Researcher: The target is triosephosphate isomerase from Psychromonas ingrahamii: MRTPLVMGNWKLNGTKESVSALIKGIEAAADAAKNVEVAVCPPTIFIEQVANLVANNSIELGAQDVSTNISGAFTGETSPVMVKEFGAKYSLVGHSERRQYHNETDAVVAAKFVAIQANGLVPVLCIGETLEERETDKTFNVVETQLKAVIDVSGIDALENAVIAYEPVWAIGTGKVASSEQAQDVHAHIRTWLAEQSKVVAAKVQILYGGSVKASSAKELFAQPDIDGGLVGGAALLVEEFVGIIEGAK

The starting design is a 70-residue minibinder: QSEEERRRIARALLAELQERRRELLASDGPVTGEDLEDLRRIAELYSEYNPKGKDAVEYLLEQFEAQYRR

Predicted starting complex, target first:
Amino acid sequence: MRTPLVMGNWKLNGTKESVSALIKGIEAAADAAKNVEVAVCPPTIFIEQVANLVANNSIELGAQDVSTNISGAFTGETSPVMVKEFGAKYSLVGHSERRQYHNETDAVVAAKFVAIQANGLVPVLCIGETLEERETDKTFNVVETQLKAVIDVSGIDALENAVIAYEPVWAIGTGKVASSEQAQDVHAHIRTWLAEQSKVVAAKVQILYGGSVKASSAKELFAQPDIDGGLVGGAALLVEEFVGIIEGAK
Amino acid sequence: QSEEERRRIARALLAELQERRRELLASDGPVTGEDLEDLRRIAELYSEYNPKGKDAVEYLLEQFEAQYRR
Repeated sequence: MRTPLVMGNWKLNGTKESVSALIKGIEAAADAAKNVEVAVCPPTIFIEQVANLVANNSIELGAQDVSTNISGAFTGETSPVMVKEFGAKYSLVGHSERRQYHNETDAVVAAKFVAIQANGLVPVLCIGETLEERETDKTFNVVETQLKAVIDVSGIDALENAVIAYEPVWAIGTGKVASSEQAQDVHAHIRTWLAEQSKVVAAKVQILYGGSVKASSAKELFAQPDIDGGLVGGAALLVEEFVGIIEGAK
Repeated sequence: QSEEERRRIARALLAELQERRRELLASDGPVTGEDLEDLRRIAELYSEYNPKGKDAVEYLLEQFEAQYRR
């Protein structure tokens, strides 16, 4: 049975004070939820602060993005080795905002996936279709293409040490909530498609829902057989909401 | 060579590329043109065994090489 994973992607948010308040506000719920993995992905500048705050609780740390380079003349980039040194376990890769705003292609995503694993981190591979792609019935083809780009480089077995996050781009940040049935339909397709390549990988890999997730609907969403938790955006910045989402994964 | 064997060889070449990059960055000495050419040979051989991964490996190498351009 796969362990539920509730991961908060803070995106570009936070202050020293709000970061402390957020971790202190959620840590008791995270520690009490023994069957649930809880992680947070703060902006890079807050990684050290969060690392110190989570040192004595069960919350895991992730980076929002890393370079394919570990060091060198790459002003402004974030090294996977450096975030690992601060105790990060995860790094996001292929998040829709990076695909869209930074023109990260499937080749770039595959390269970052390689670099994340090569440096001892667990990649959280973000995939998902746009609204146009969904409306033209391309959802399954799009998610398969995005997964295939990584599998073609790293091999199917690399997914034993990865997480997948399905983000219907049309639901990210809009307040629109996909029904649990709509989310499950795509999650089941991803798992079935993976099973055709490796039953071991398909049974093991966590597939998170990365659309809009609310405390009020998390229990129904996470009860779906192929939804292993959430990659939570705005609700991850709100103590009561994130606690409720953790409680829904129990 | 079977498709499965070719992919296994390609993954080994990719692992070698990553290790060599890491060793070059850890070294106190300068990274030479010969060092960069060695990396290019590994990347080219990888692409021969796994054409579908060519763009990803070229990206990895180009990002690494960028720091050594004049």

What is the site like?

Modeller: It combines a target loop, Thr68 to Phe74, with a helical surface that includes Ala111, Val114, Asn119 and Val153. All structures and binding effects discussed here are computed, not measured in a laboratory.

Researcher: With the starting design as the baseline, might the binder edit p.Arg22Gln be expected to weaken binding?

Modeller: No, binding should be similar. Neither version of this helix 1 position gives a reliable placement on the target, so the baseline stays.

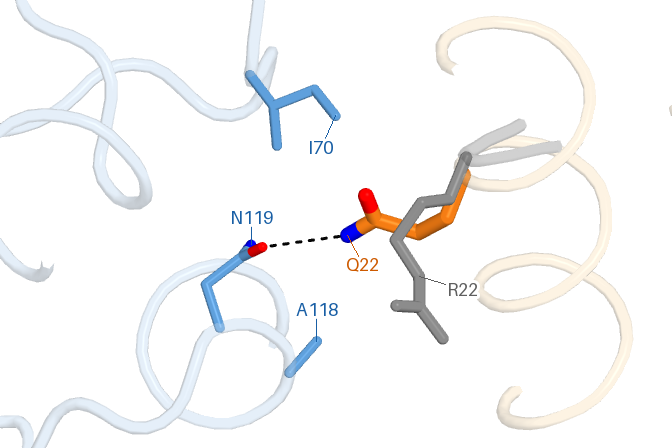
Binder edit p.Arg22Gln near target Ile70, Ala118 and Asn119, with the old side chain gray, the new one orange and target residues blue. Dashes in these pictures mark polar contacts in a single prediction; the text follows the consensus of the predictions, so the two can differ.

Researcher: Can you tell me whether p.Leu60Gln improves or worsens binding?

Modeller: Neither, by prediction. Making this helix 3 side chain polar leaves the docking uncertain, and Leu60 remains.

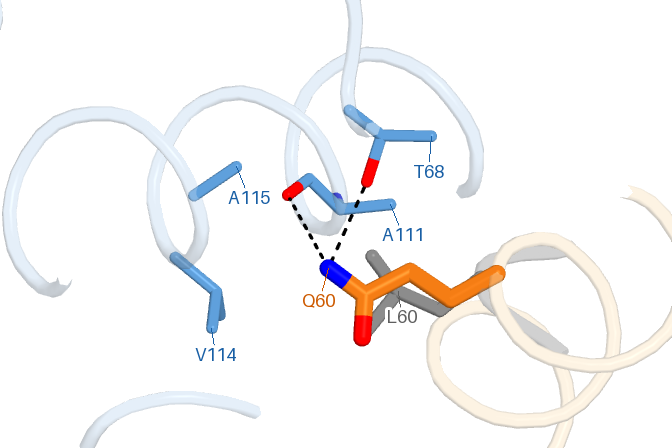
Binder edit p.Leu60Gln near target Thr68, Ala111, Val114 and Ala115.

Researcher: Would ordering p.Leu14Trp with p.Tyr59Ala give me a better binder?

Modeller: No, an equivalent one is predicted. Helix 1 gains an aromatic side chain and helix 3 loses one, without settling the binding mode. Both edits are dropped.

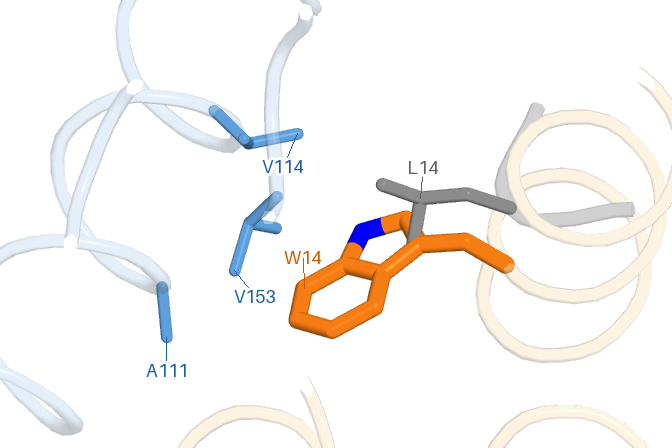
Binder edit p.Leu14Trp near target Ala111, Val114 and Val153.

Researcher: Might p.Leu14Trp alone bind more poorly?

Modeller: No, similar binding is expected. There are still no trustworthy contacts to interpret, and Leu14 stays.

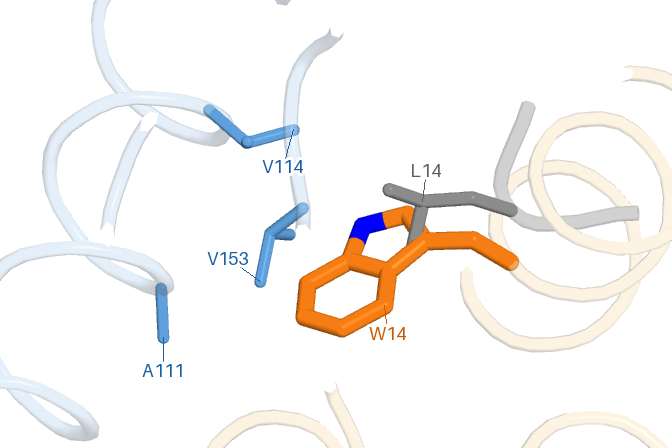
Binder edit p.Leu14Trp beside target Ala111, Val114 and Val153.

Researcher: Does p.Arg7Lys improve or worsen binding?

Modeller: It looks neutral in the prediction. Helix 1 keeps its charge, the placement remains unresolved, and the baseline stands.

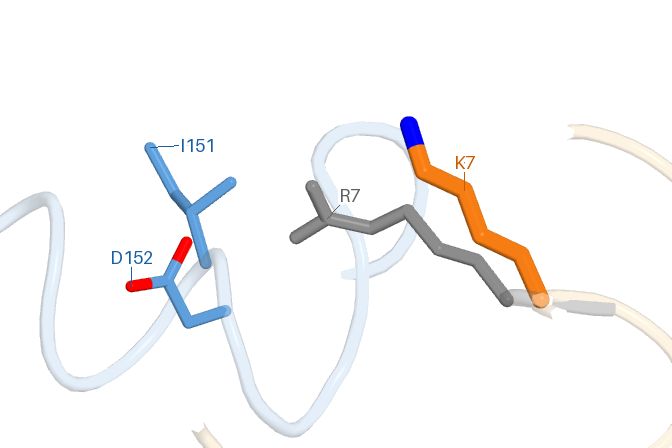
Binder edit p.Arg7Lys near target Ile151 and Asp152.

Researcher: Would ordering p.Arg7Lys with p.Leu25Gln give me a better binder?

Modeller: Yes, a better one is predicted, and both edits enter the baseline. The binder now docks in a defined way. Its Gln25, in helix 1, rests against target Ile70 and hydrogen-bonds to the backbone of target Ser71, which a leucine side chain cannot do. Binder Lys7 makes no lasting contact and is neutral alone, pointing to the glutamine as the source of the gain.

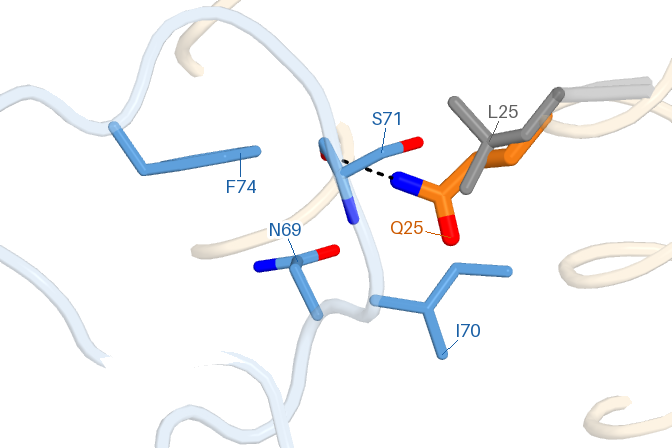
Binder edit p.Leu25Gln near target Asn69, Ile70, Ser71 and Phe74.

Researcher: Might the p.Gln67Phe variant bind more poorly?

Modeller: No, binding should be similar, so Gln67 stays. From helix 3, it touches target Ala73 and Phe74 and hydrogen-bonds to the Ala73 backbone. Phenylalanine keeps only the Ala73 packing, though new contacts from binder Arg11 and Arg22 may compensate.

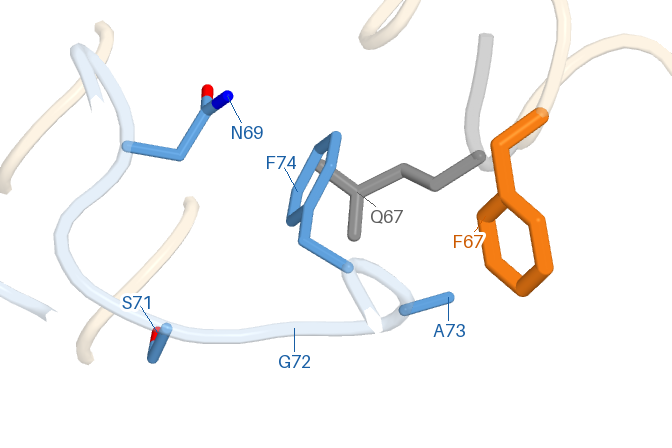
Binder edit p.Gln67Phe near target Ala73 and Phe74.

Researcher: Can you tell me whether p.Arg11Gln helps or hurts?

Modeller: It slightly improves predicted binding and joins the baseline. In helix 1, arginine only grazes target Ser154 and Gly155. Glutamine lies against Ser154 and hydrogen-bonds to the backbone of target Val153, so the shorter amide seems to fit this helix end better.

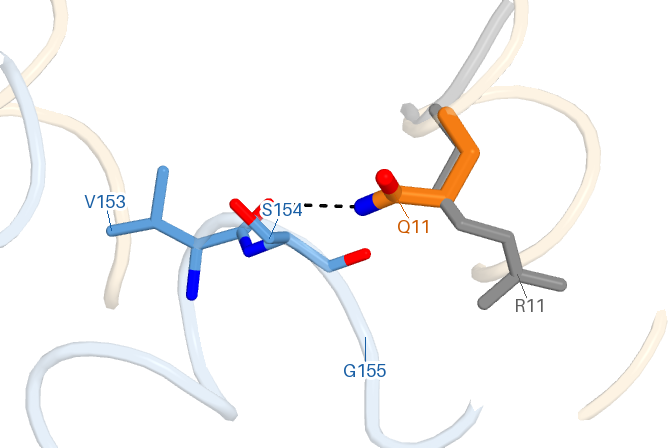
Binder edit p.Arg11Gln near target Val153, Ser154 and Gly155.

Researcher: Would ordering p.Arg22Asn give me a better binder than I have now?

Modeller: Yes, a better one is expected, and it becomes the baseline. Arginine's hydrogen bond to the backbone of target Ala118 gives way to one with target Asn119, plus packing against target Ile70. A compact amide may suit the space between loop and helix.

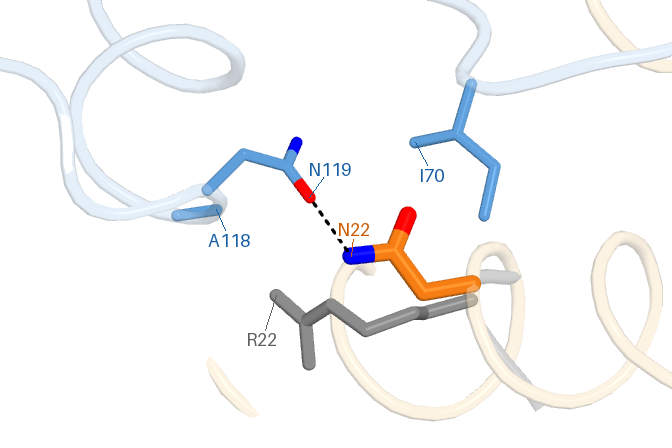
Binder edit p.Arg22Asn near target Ile70, Ala118 and Asn119.

Researcher: Might p.Asn22Gln with p.Arg70Gln bind more poorly?

Modeller: Yes, poorer binding is expected, and neither is kept. Binder Gln22 meets target Ile70 and Asn119 as asparagine does, while binder position 70 has no persistent contact either way. The contacts don't explain the loss, and this step cannot separate the edits.

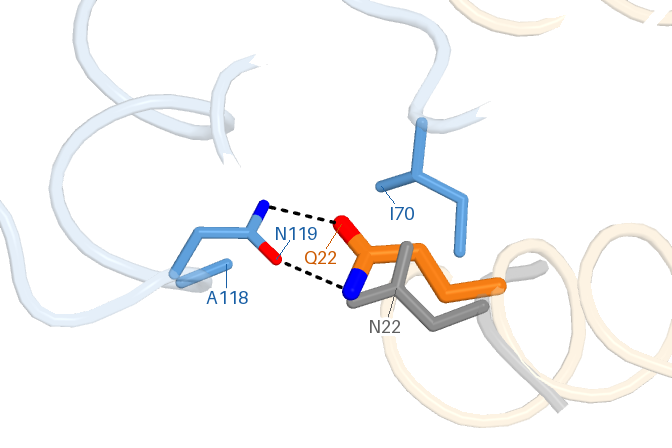
Binder edit p.Asn22Gln near target Ile70, Ala118 and Asn119.

Researcher: Does p.Tyr46Trp with p.Gln63His improve or worsen binding?

Modeller: It worsens predicted binding, so the baseline holds. In helix 3, binder His63 replaces glancing contacts with hydrogen bonds to target Thr68, Asn69 and Glu77 and packing against Phe74. In helix 2, binder Trp46 touches target Val153 but lacks tyrosine's bond to its backbone. Binder Gln11 shifts its backbone partner from target Val153 to Ser154, and binder Asn50 loses its bond to the target Asp152 backbone. That disruption may outweigh the gains, but neither edit can be blamed alone.

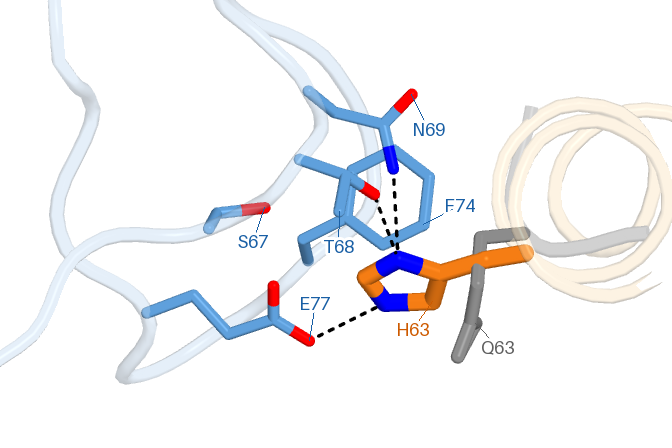
Binder edit p.Gln63His near target Thr68, Asn69, Phe74 and Glu77.

Researcher: Would ordering p.Gln67Ala give me a better binder?

Modeller: No, an equivalent one is predicted, and it isn't adopted. Alanine still touches target Phe74 but loses the bond to target Ala73. Binder Tyr68 perhaps makes up for this by engaging target Phe74 and the Ser71 backbone.

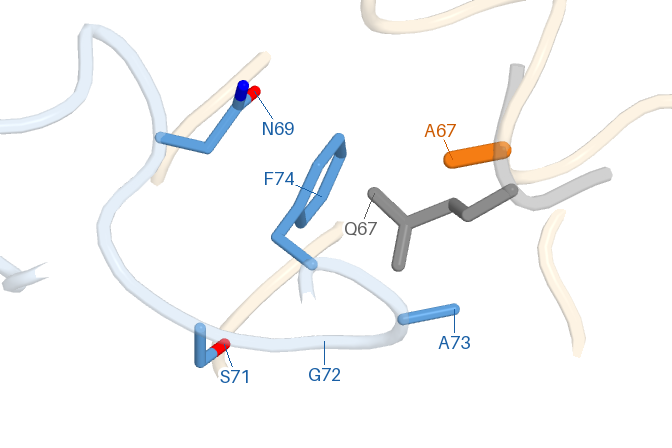
Binder edit p.Gln67Ala near target Ala73 and Phe74.

Researcher: Might the p.Gln67Tyr variant bind more poorly?

Modeller: Yes, poorer binding is expected, so Gln67 remains. Tyrosine lies across target Gly72, Ala73 and Phe74 without the backbone bond, while binder Gln63 gains bonds to target Thr68 and Asn69. Alanine and phenylalanine lose that backbone bond harmlessly, and phenylalanine is nearly as bulky. Tyrosine's hydroxyl may be awkward here, but the contacts leave the cause open.

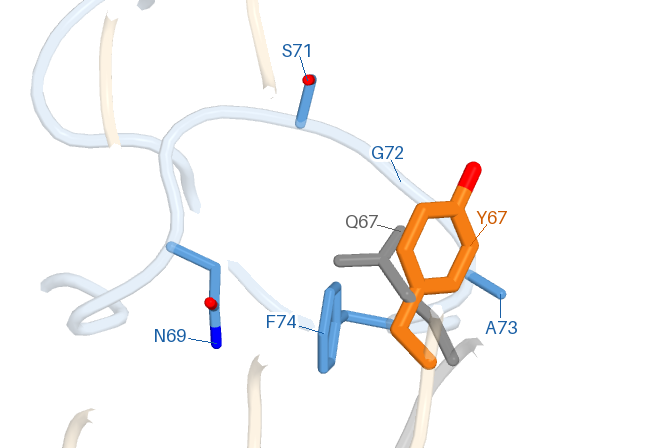
Binder edit p.Gln67Tyr near target Gly72, Ala73 and Phe74.

Researcher: Can you tell me whether p.Gln18Ala with p.Tyr59Leu improves or worsens binding?

Modeller: It greatly worsens modelled binding, and both are discarded. In helix 1, binder Gln18 sits against target Val114 and Ala118, whereas alanine just brushes Ala118. In helix 3, binder Leu59 keeps target Val108 and Ala111 but trades Thr68 for Ala107. Binder Asn22 and Gln25 also rearrange, leaving target Ile70 and Asn69 respectively. Smaller side chains may fill the surface less well, though each edit's share is unknown.

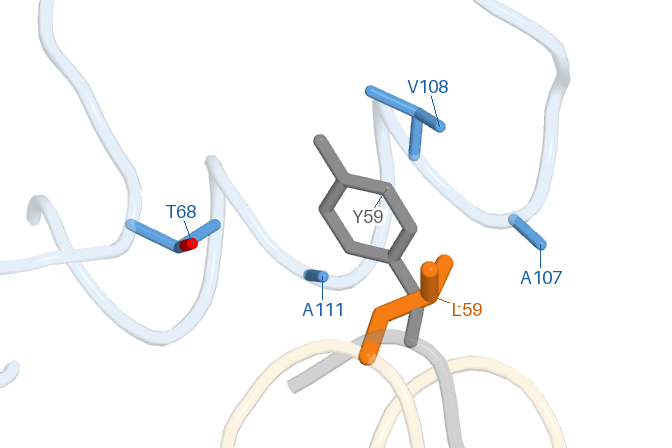
Binder edit p.Tyr59Leu near target Thr68, Ala107, Val108 and Ala111.

Researcher: Would ordering p.Gln25Leu give me a better binder?

Modeller: No, a far worse one is predicted, so Gln25 stays. Leucine still touches target Ile70, and its backbone still bonds to target Ser71. However, the side-chain hydrogen bonds to target Asn69 and the Ile70 and Ser71 backbone vanish, and binder Leu14 leaves target Val153. This single reversal supports the idea that the amide anchors the binder to the loop.

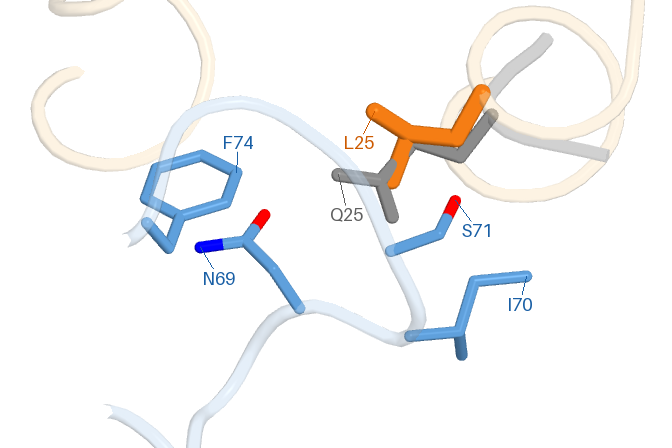
Binder edit p.Gln25Leu near target Asn69, Ile70 and Ser71.

Researcher: Might p.Arg21Ile be expected to weaken binding?

Modeller: Yes, much poorer binding is expected, and Arg21 is retained. From helix 1, it hydrogen-bonds to target Asn69 and the Thr68 backbone. Isoleucine makes no stable contact, presumably lacking both reach and side-chain donors. Binder Leu14 and Gln18 also lose target Val114, and binder Asn22 loses target Ile70.

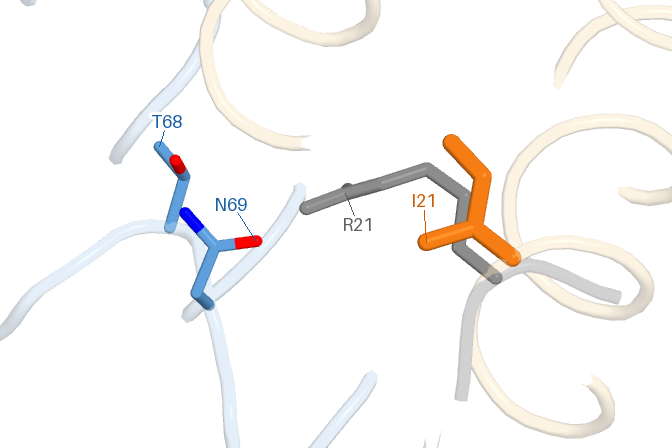
Binder edit p.Arg21Ile near target Thr68 and Asn69.

Researcher: Which design is best overall?

Modeller: The one carrying p.Arg7Lys, p.Arg11Gln, p.Arg22Asn and p.Leu25Gln. It is predicted to bind far better than the start, with moderate confidence in its interface: QSEEERKRIAQALLAELQERRNELQASDGPVTGEDLEDLRRIAELYSEYNPKGKDAVEYLLEQFEAQYRR

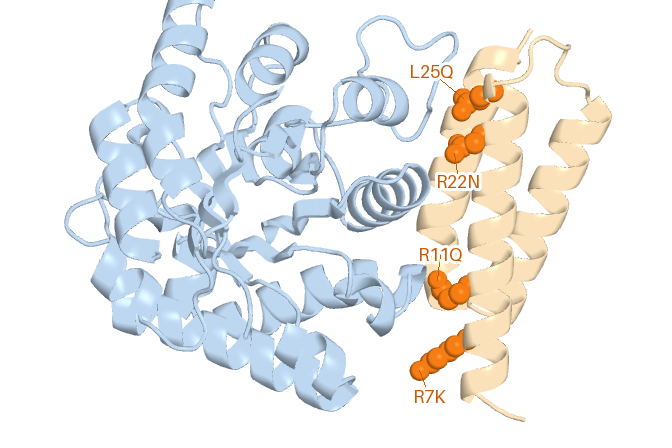
The final complex, with the target pale blue, the binder pale orange and side chains that differ from the start as orange spheres.

Researcher: What does this target want from a binder?

Modeller: The predictions favor helix 1 side chains that hydrogen-bond to the target loop from Thr68 to Ser71, above all binder Arg21 and Gln25. They also favor amides at binder Asn22, facing target Asn119, and more modestly at binder Gln11, facing the target Val153 backbone.

Binder Leu14, Gln18, Ala56, Tyr59 and Leu60 cover the target's helical alanines and valines, while binder Tyr46 and Asn50 bond to nearby backbone, though their individual contributions are not isolated.

The predictions argue against swapping binder Arg21 or Gln25 for aliphatic residues, shrinking positions 18 and 59 together, or pairing Trp46 with His63 or Gln22 with Gln70. Binder position 67 accepts glutamine, alanine or phenylalanine, but tyrosine is disfavored.